Scientist: The target is an HRDC domain-containing protein from Treponema.

Target sequence: MRISHKLPVCPDRLLYEAIKDWRRYAVEEENVPPYVIFGDRTIEDLILRKPRTVRELLNVFGIGEIKAEKFGSALLRLVEDAGR

Starting binder: SSPKAAAKRAIGIALLAVRRVYKATGKLPSEKGKQAVKDFLEANAPKHTDLVMDMINSQPDEPDYTEEEVEEYADPEDPEAKAFLDELIAAIQ

Predicted structure:
């Protein structure tokens, strides 16, 4: 097998940046300040826990049922994509 | 100002009130205080009320934001903002 890929230097850094970029997008869509989407403590906990299901996502600091409903599909996809 | 800016300002006022009461008392809002915040948001940023209340309800020990972050969107020195802020702080306490 000789497939040369540019691998990420640090998967957690890529996930961090992807979450921050997505939050910037969500700010525009929801028309709320960034900390209302979620704060930095939530980003850190997402990286730590790397949830794979909505149930796991609800254990993340700052993620309640409304955020899980509104943002859960996008967040779970970001975590899944970062694991590749 | 634009309707989008007005909604963000109302959100900022509500969260600044919560943060200032926390700074003064060490406490997050009681259920009565949460209702006062919810009523304010329904009147001034109704589209966003559920999301902001979810944020307030999901902060188990302290607000996950600073006064500086909130003041970016709600100037507490603006007279209209100050009037709302003072009224809301009183209702929360």

All structures and outcomes here are computed predictions, with no experiment to confirm them.

The first mutant is S58->T. Binder S58 rests against target G62 and hydrogen-bonds to its backbone. What happens?

Colleague: Predicted binding is about the same, so the starting design remains the baseline, the best so far and the one each edit builds on. Threonine keeps both interactions, probably because it also offers a small hydroxyl side chain.

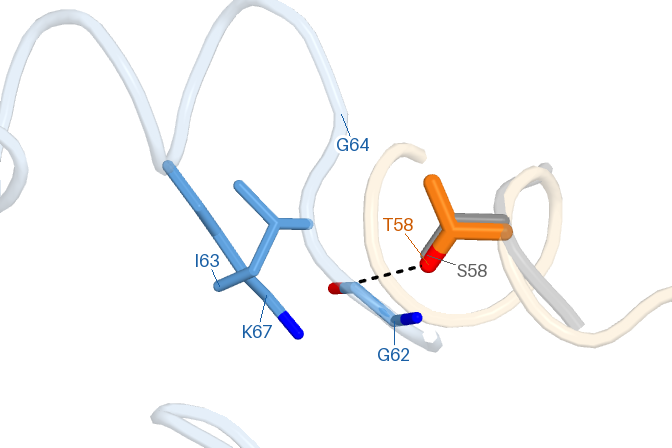
S58->T near target G62, G64 and K67, with the old side chain gray, the new one orange and target residues blue. The close-ups each come from a single predicted structure, whose polar contacts are dashed; the description keeps to bonds found in a majority of the models.

Scientist: What about M55->F? The methionine lies against target Y35 and V36.

Colleague: That is predicted to impair binding. Phenylalanine touches the same pair, but binder D54 loses contact with target G64 and its hydrogen bonds to the I66 and K67 backbone. The rigid ring may shift the helix.

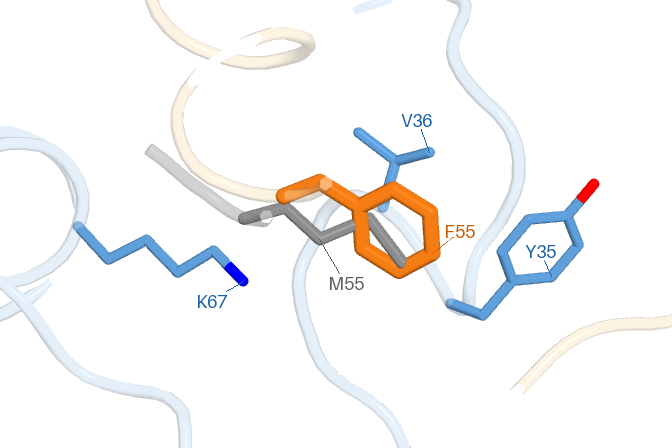
M55->F with target Y35, V36 and K67.

Scientist: Binder L51, on helix 3, nestles among target V32, V36, K67 and F71. How does L51->A fare?

Colleague: It impairs predicted binding. Alanine only grazes V36, probably leaving this largely hydrophobic pocket underfilled.

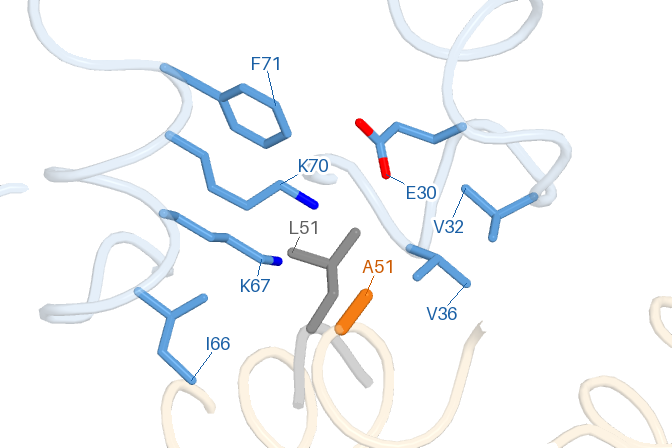
L51->A with target V32, V36, K67 and F71.

Scientist: And S58->G, which removes the side chain beside target G62?

Colleague: Modelled binding hardly changes. Glycine hydrogen-bonds to G62 through its own backbone, suggesting that the hydroxyl is dispensable.

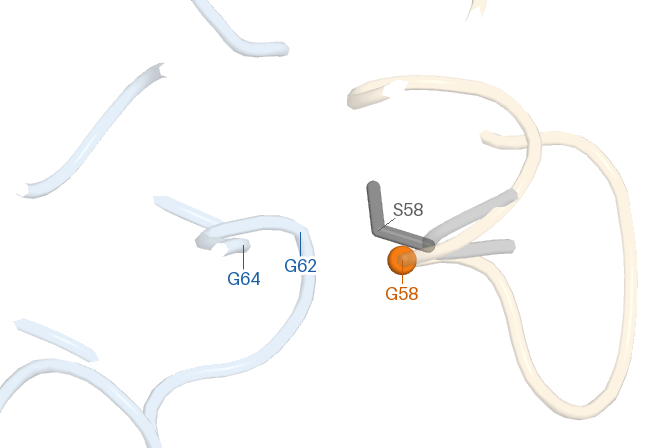
S58->G beside target G62 and G64.

Scientist: K32->R changes a helix 2 residue with no lasting target contact. Any effect?

Colleague: Essentially none is predicted. Arginine keeps the charge and likewise fails to engage the target.

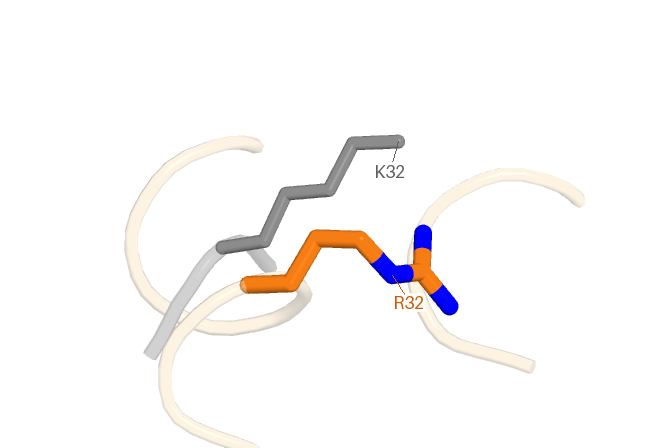
K32->R, with no target residue near enough to show.

Scientist: This mutant combines G12->A, H48->Q and P60->K. Binder G12 grazes target Y35, H48 touches target V32 and hydrogen-bonds to the E30 backbone, and P60 leans on target F61.

Colleague: Together they are predicted to improve binding, and all three enter the baseline. A12 still grazes Y35, Q48 keeps only the V32 contact, and K60 has no steady partner, while binder K8 gains contact with target P33. These contacts don't readily explain the gain, and no single edit can take the credit.

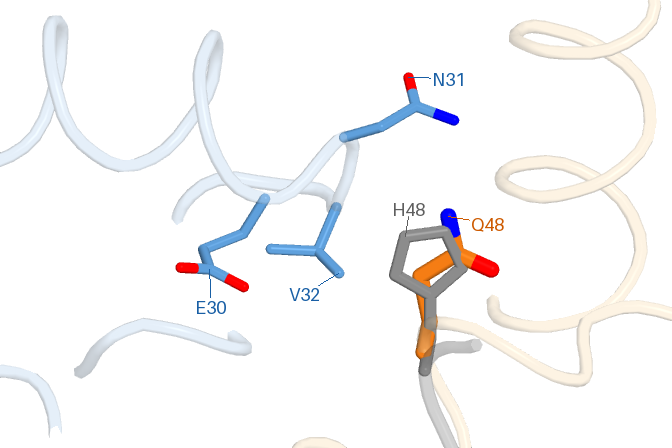
H48->Q with target E30, N31 and V32.

Scientist: What does Q59->N do? That loop glutamine has no stable contact with the target.

Colleague: It improves predicted binding and is carried forward. Asparagine settles against target F61, binder S58 gains a hydrogen bond to the target backbone at G62, and binder D64 does so at G39 and R41. The shorter amide may help the whole loop seat.

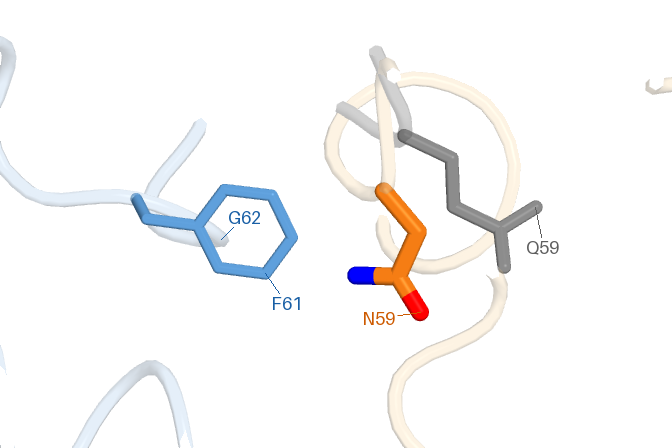
Q59->N beside target F61 and G62.

Scientist: And A43->E, at a helix 2 position outside the interface?

Colleague: Predicted binding stays level, probably because glutamate finds no target partner either.

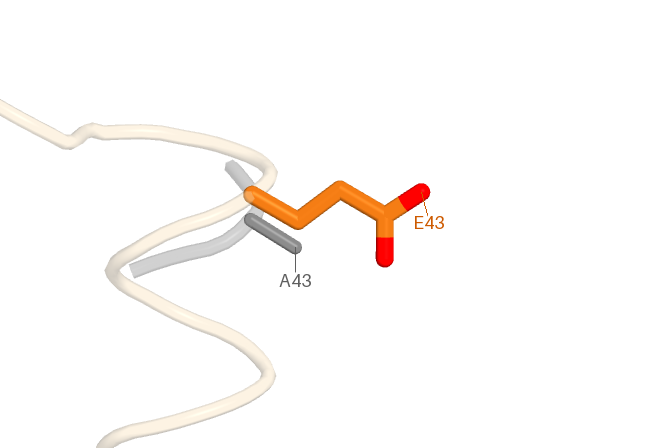
A43->E, with no target residue within drawing range.

Scientist: How about L51->M? In this baseline, the leucine touches target E30, V32, V36, K67 and F71.

Colleague: Binding is expected to be similar, so leucine stays. Methionine keeps E30, V36 and F71 and trades the others for target K70. Another sizeable, nonpolar side chain apparently fills the pocket adequately.

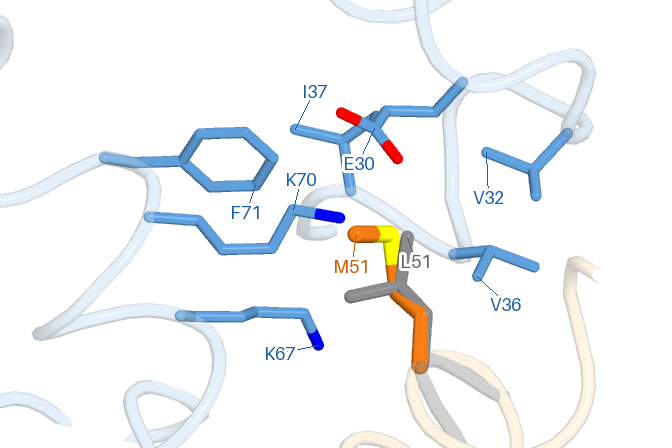
L51->M with target E30, V36, K70 and F71.

Scientist: Then L51->N, in that same pocket?

Colleague: It is predicted to impair binding severely. Asparagine hydrogen-bonds to target E30 and K70, and binder D54 gains a salt bridge to target K67, but the leucine's packing disappears. Alongside alanine and methionine, this suggests that nonpolar bulk matters more here than added polar bonds.

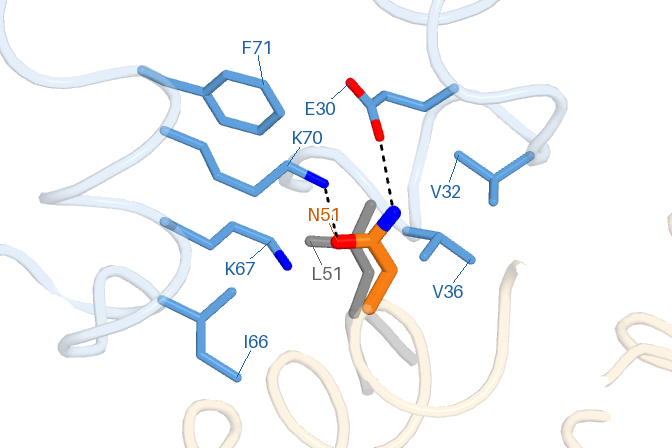
L51->N with target E30, V36, K70 and F71.

Scientist: Binder D61, in the loop, forms a salt bridge with target R41. What follows from D61->I?

Colleague: The edit impairs modelled binding. Isoleucine makes no steady contact, binder S58 loses its hydrogen bond, and binder N59 leaves target F61. The charge pair probably helps anchor the loop.

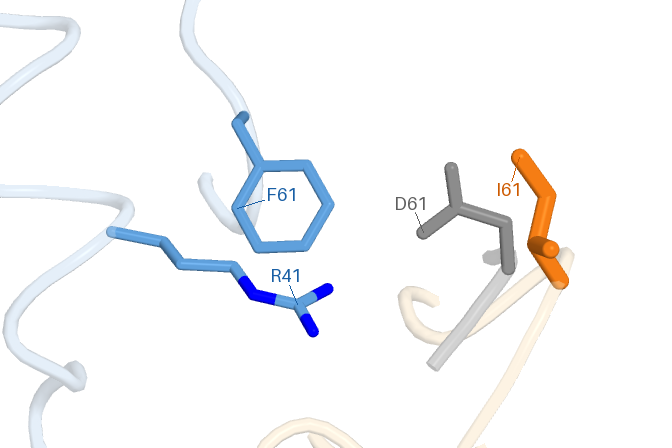
D61->I near target R41 and F61.

Scientist: What about S58->K, replacing the serine bonded to target G62?

Colleague: This is expected to impair binding. Lysine lies against target G64 instead, while binder N59 and D64 lose target F61 and G39, respectively. Since threonine and glycine are tolerated, the site seems to need a small residue that preserves the G62 bond.

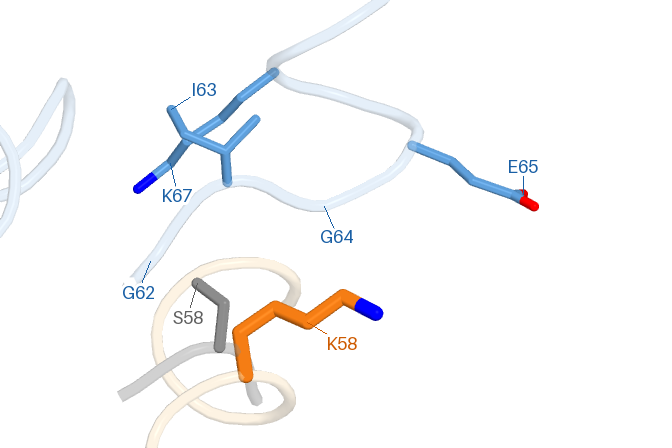
S58->K with target G62, G64 and K67.

Scientist: Binder E69, on helix 4, touches target Y35 but sits near the similarly charged target D40. How does E69->P do?

Colleague: Predicted binding is impaired. Proline only brushes Y35, and although binder E68 picks up that ring, binder V52, S58 and N59 lose interactions. Distorting the helix may cost more than relieving the repulsion gains.

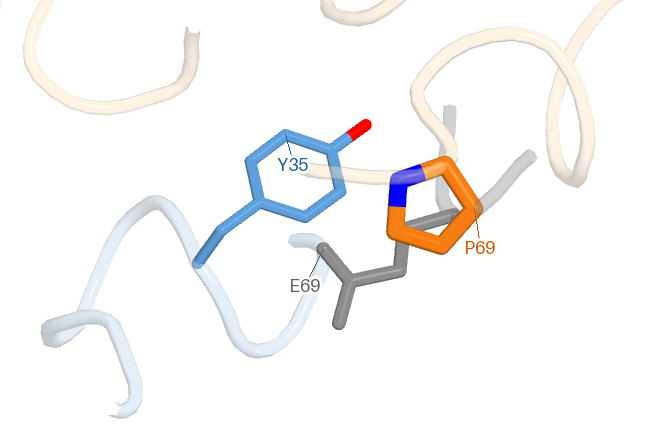
E69->P beside target Y35.

Scientist: And D54->F? In the baseline, this helix 3 aspartate rests on target I66.

Colleague: It is predicted to impair binding greatly. The ring touches target G64, I66 and K67, but binder S58 and N59 come away from target G62 and F61. A small acid probably suits the exposed backbone amides at the start of this target helix, whereas a ring may push its neighbours off.

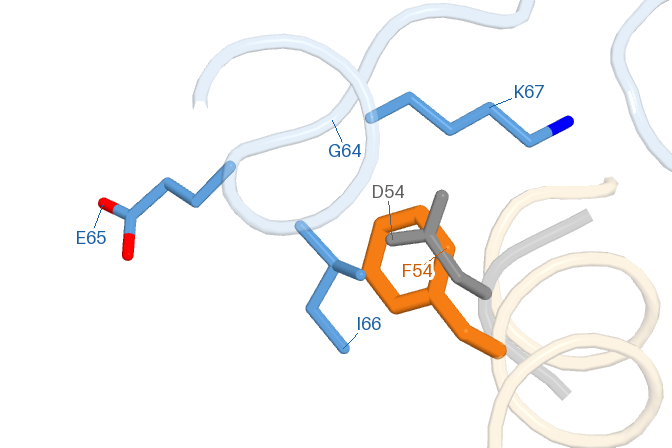
D54->F with target G64, E65, I66 and K67.

Scientist: Now V52->F, D61->F and V70->P together. Binder V52 touches target V36, D61 pairs with target R41, and V70 touches target Y35.

Colleague: The combination sharply impairs predicted binding. Binder F52 and P70 only skim their former partners, and the new phenylalanine at 61 loses the salt bridge, merely grazing the target's own F61. Crowding, lost charge pairing and helix strain could all contribute, but their shares can't be separated.

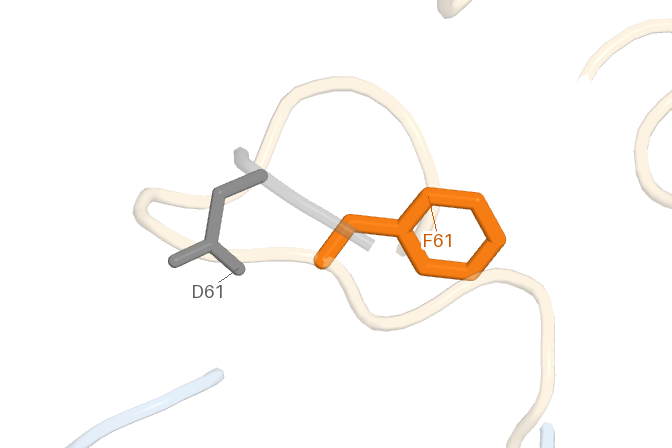
D61->F, with the old binder overlaid on the new pose and no target residue close enough to draw.

Scientist: What of D64->E? This loop aspartate hydrogen-bonds to the target backbone at G39, R41 and T42, and lies against G39, R41 and F61.

Colleague: It is predicted to impair binding. Glutamate retains only the F61 contact, and binder D61 loses its salt bridge. With the charge unchanged, the extra length probably misplaces the carboxylate.

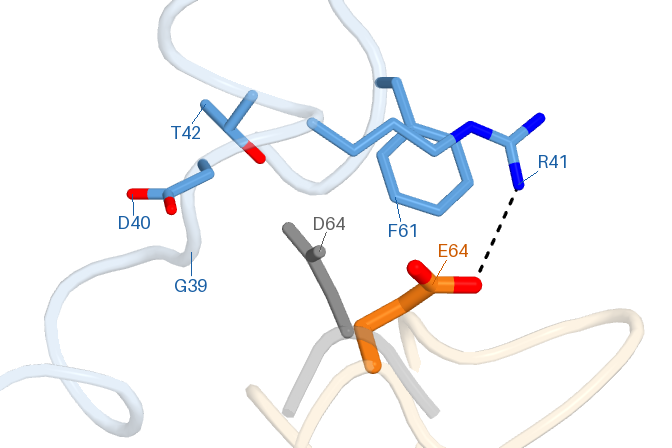
D64->E with target G39, R41, T42 and F61.

Scientist: And L15->A, where the helix 1 leucine meets target Y35?

Colleague: That is predicted to improve binding, so it joins the baseline. Alanine still touches Y35, binder Y73 loses contact with that ring, and binder D54 gains a salt bridge to target K67. Less bulk may let the partners settle together, though the contacts don't establish this.

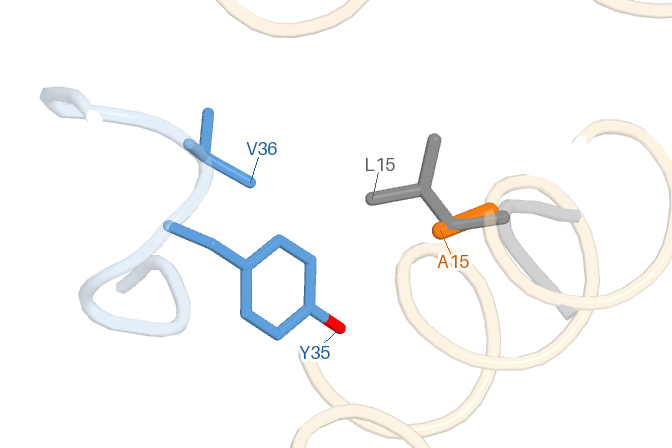
L15->A near target Y35 and V36.

Scientist: Which design is best overall?

Colleague: The one carrying G12->A, L15->A, H48->Q, Q59->N and P60->K. It is predicted to improve binding greatly over the start, with a confidently modelled interface.

Final binder: SSPKAAAKRAIAIAALAVRRVYKATGKLPSEKGKQAVKDFLEANAPKQTDLVMDMINSNKDEPDYTEEEVEEYADPEDPEAKAFLDELIAAIQ

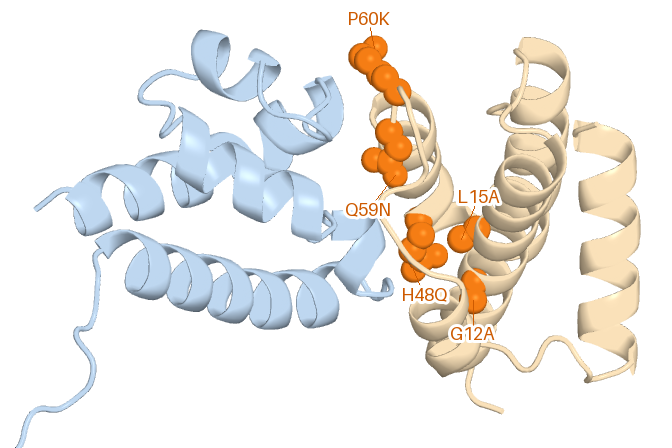
The final complex, with the target pale blue, the binder pale orange and side chains that differ from the start as orange spheres.

Scientist: So what does this target want from a binder?

Colleague: The predictions favor nonpolar cover over target V32, P33, Y35, V36 and F71. On the binder, that means leucine or methionine at 51, methionine over phenylalanine at 55, and alanine over leucine at 15, with I11, V52, Y65, V70 and Y73 completing the surface.

They also favor short side chains around the binder loop: aspartate at 54 near target K67, a small residue at 58 bonding to target G62, asparagine at 59 against target F61, aspartate at 61 pairing with target R41, and aspartate at 64 reaching the target backbone from G39 to T42.

They disfavor a tiny or polar residue at binder position 51, bulk at 54 or 58, losing the acid at 61, lengthening it at 64, and proline at 69 in helix 4.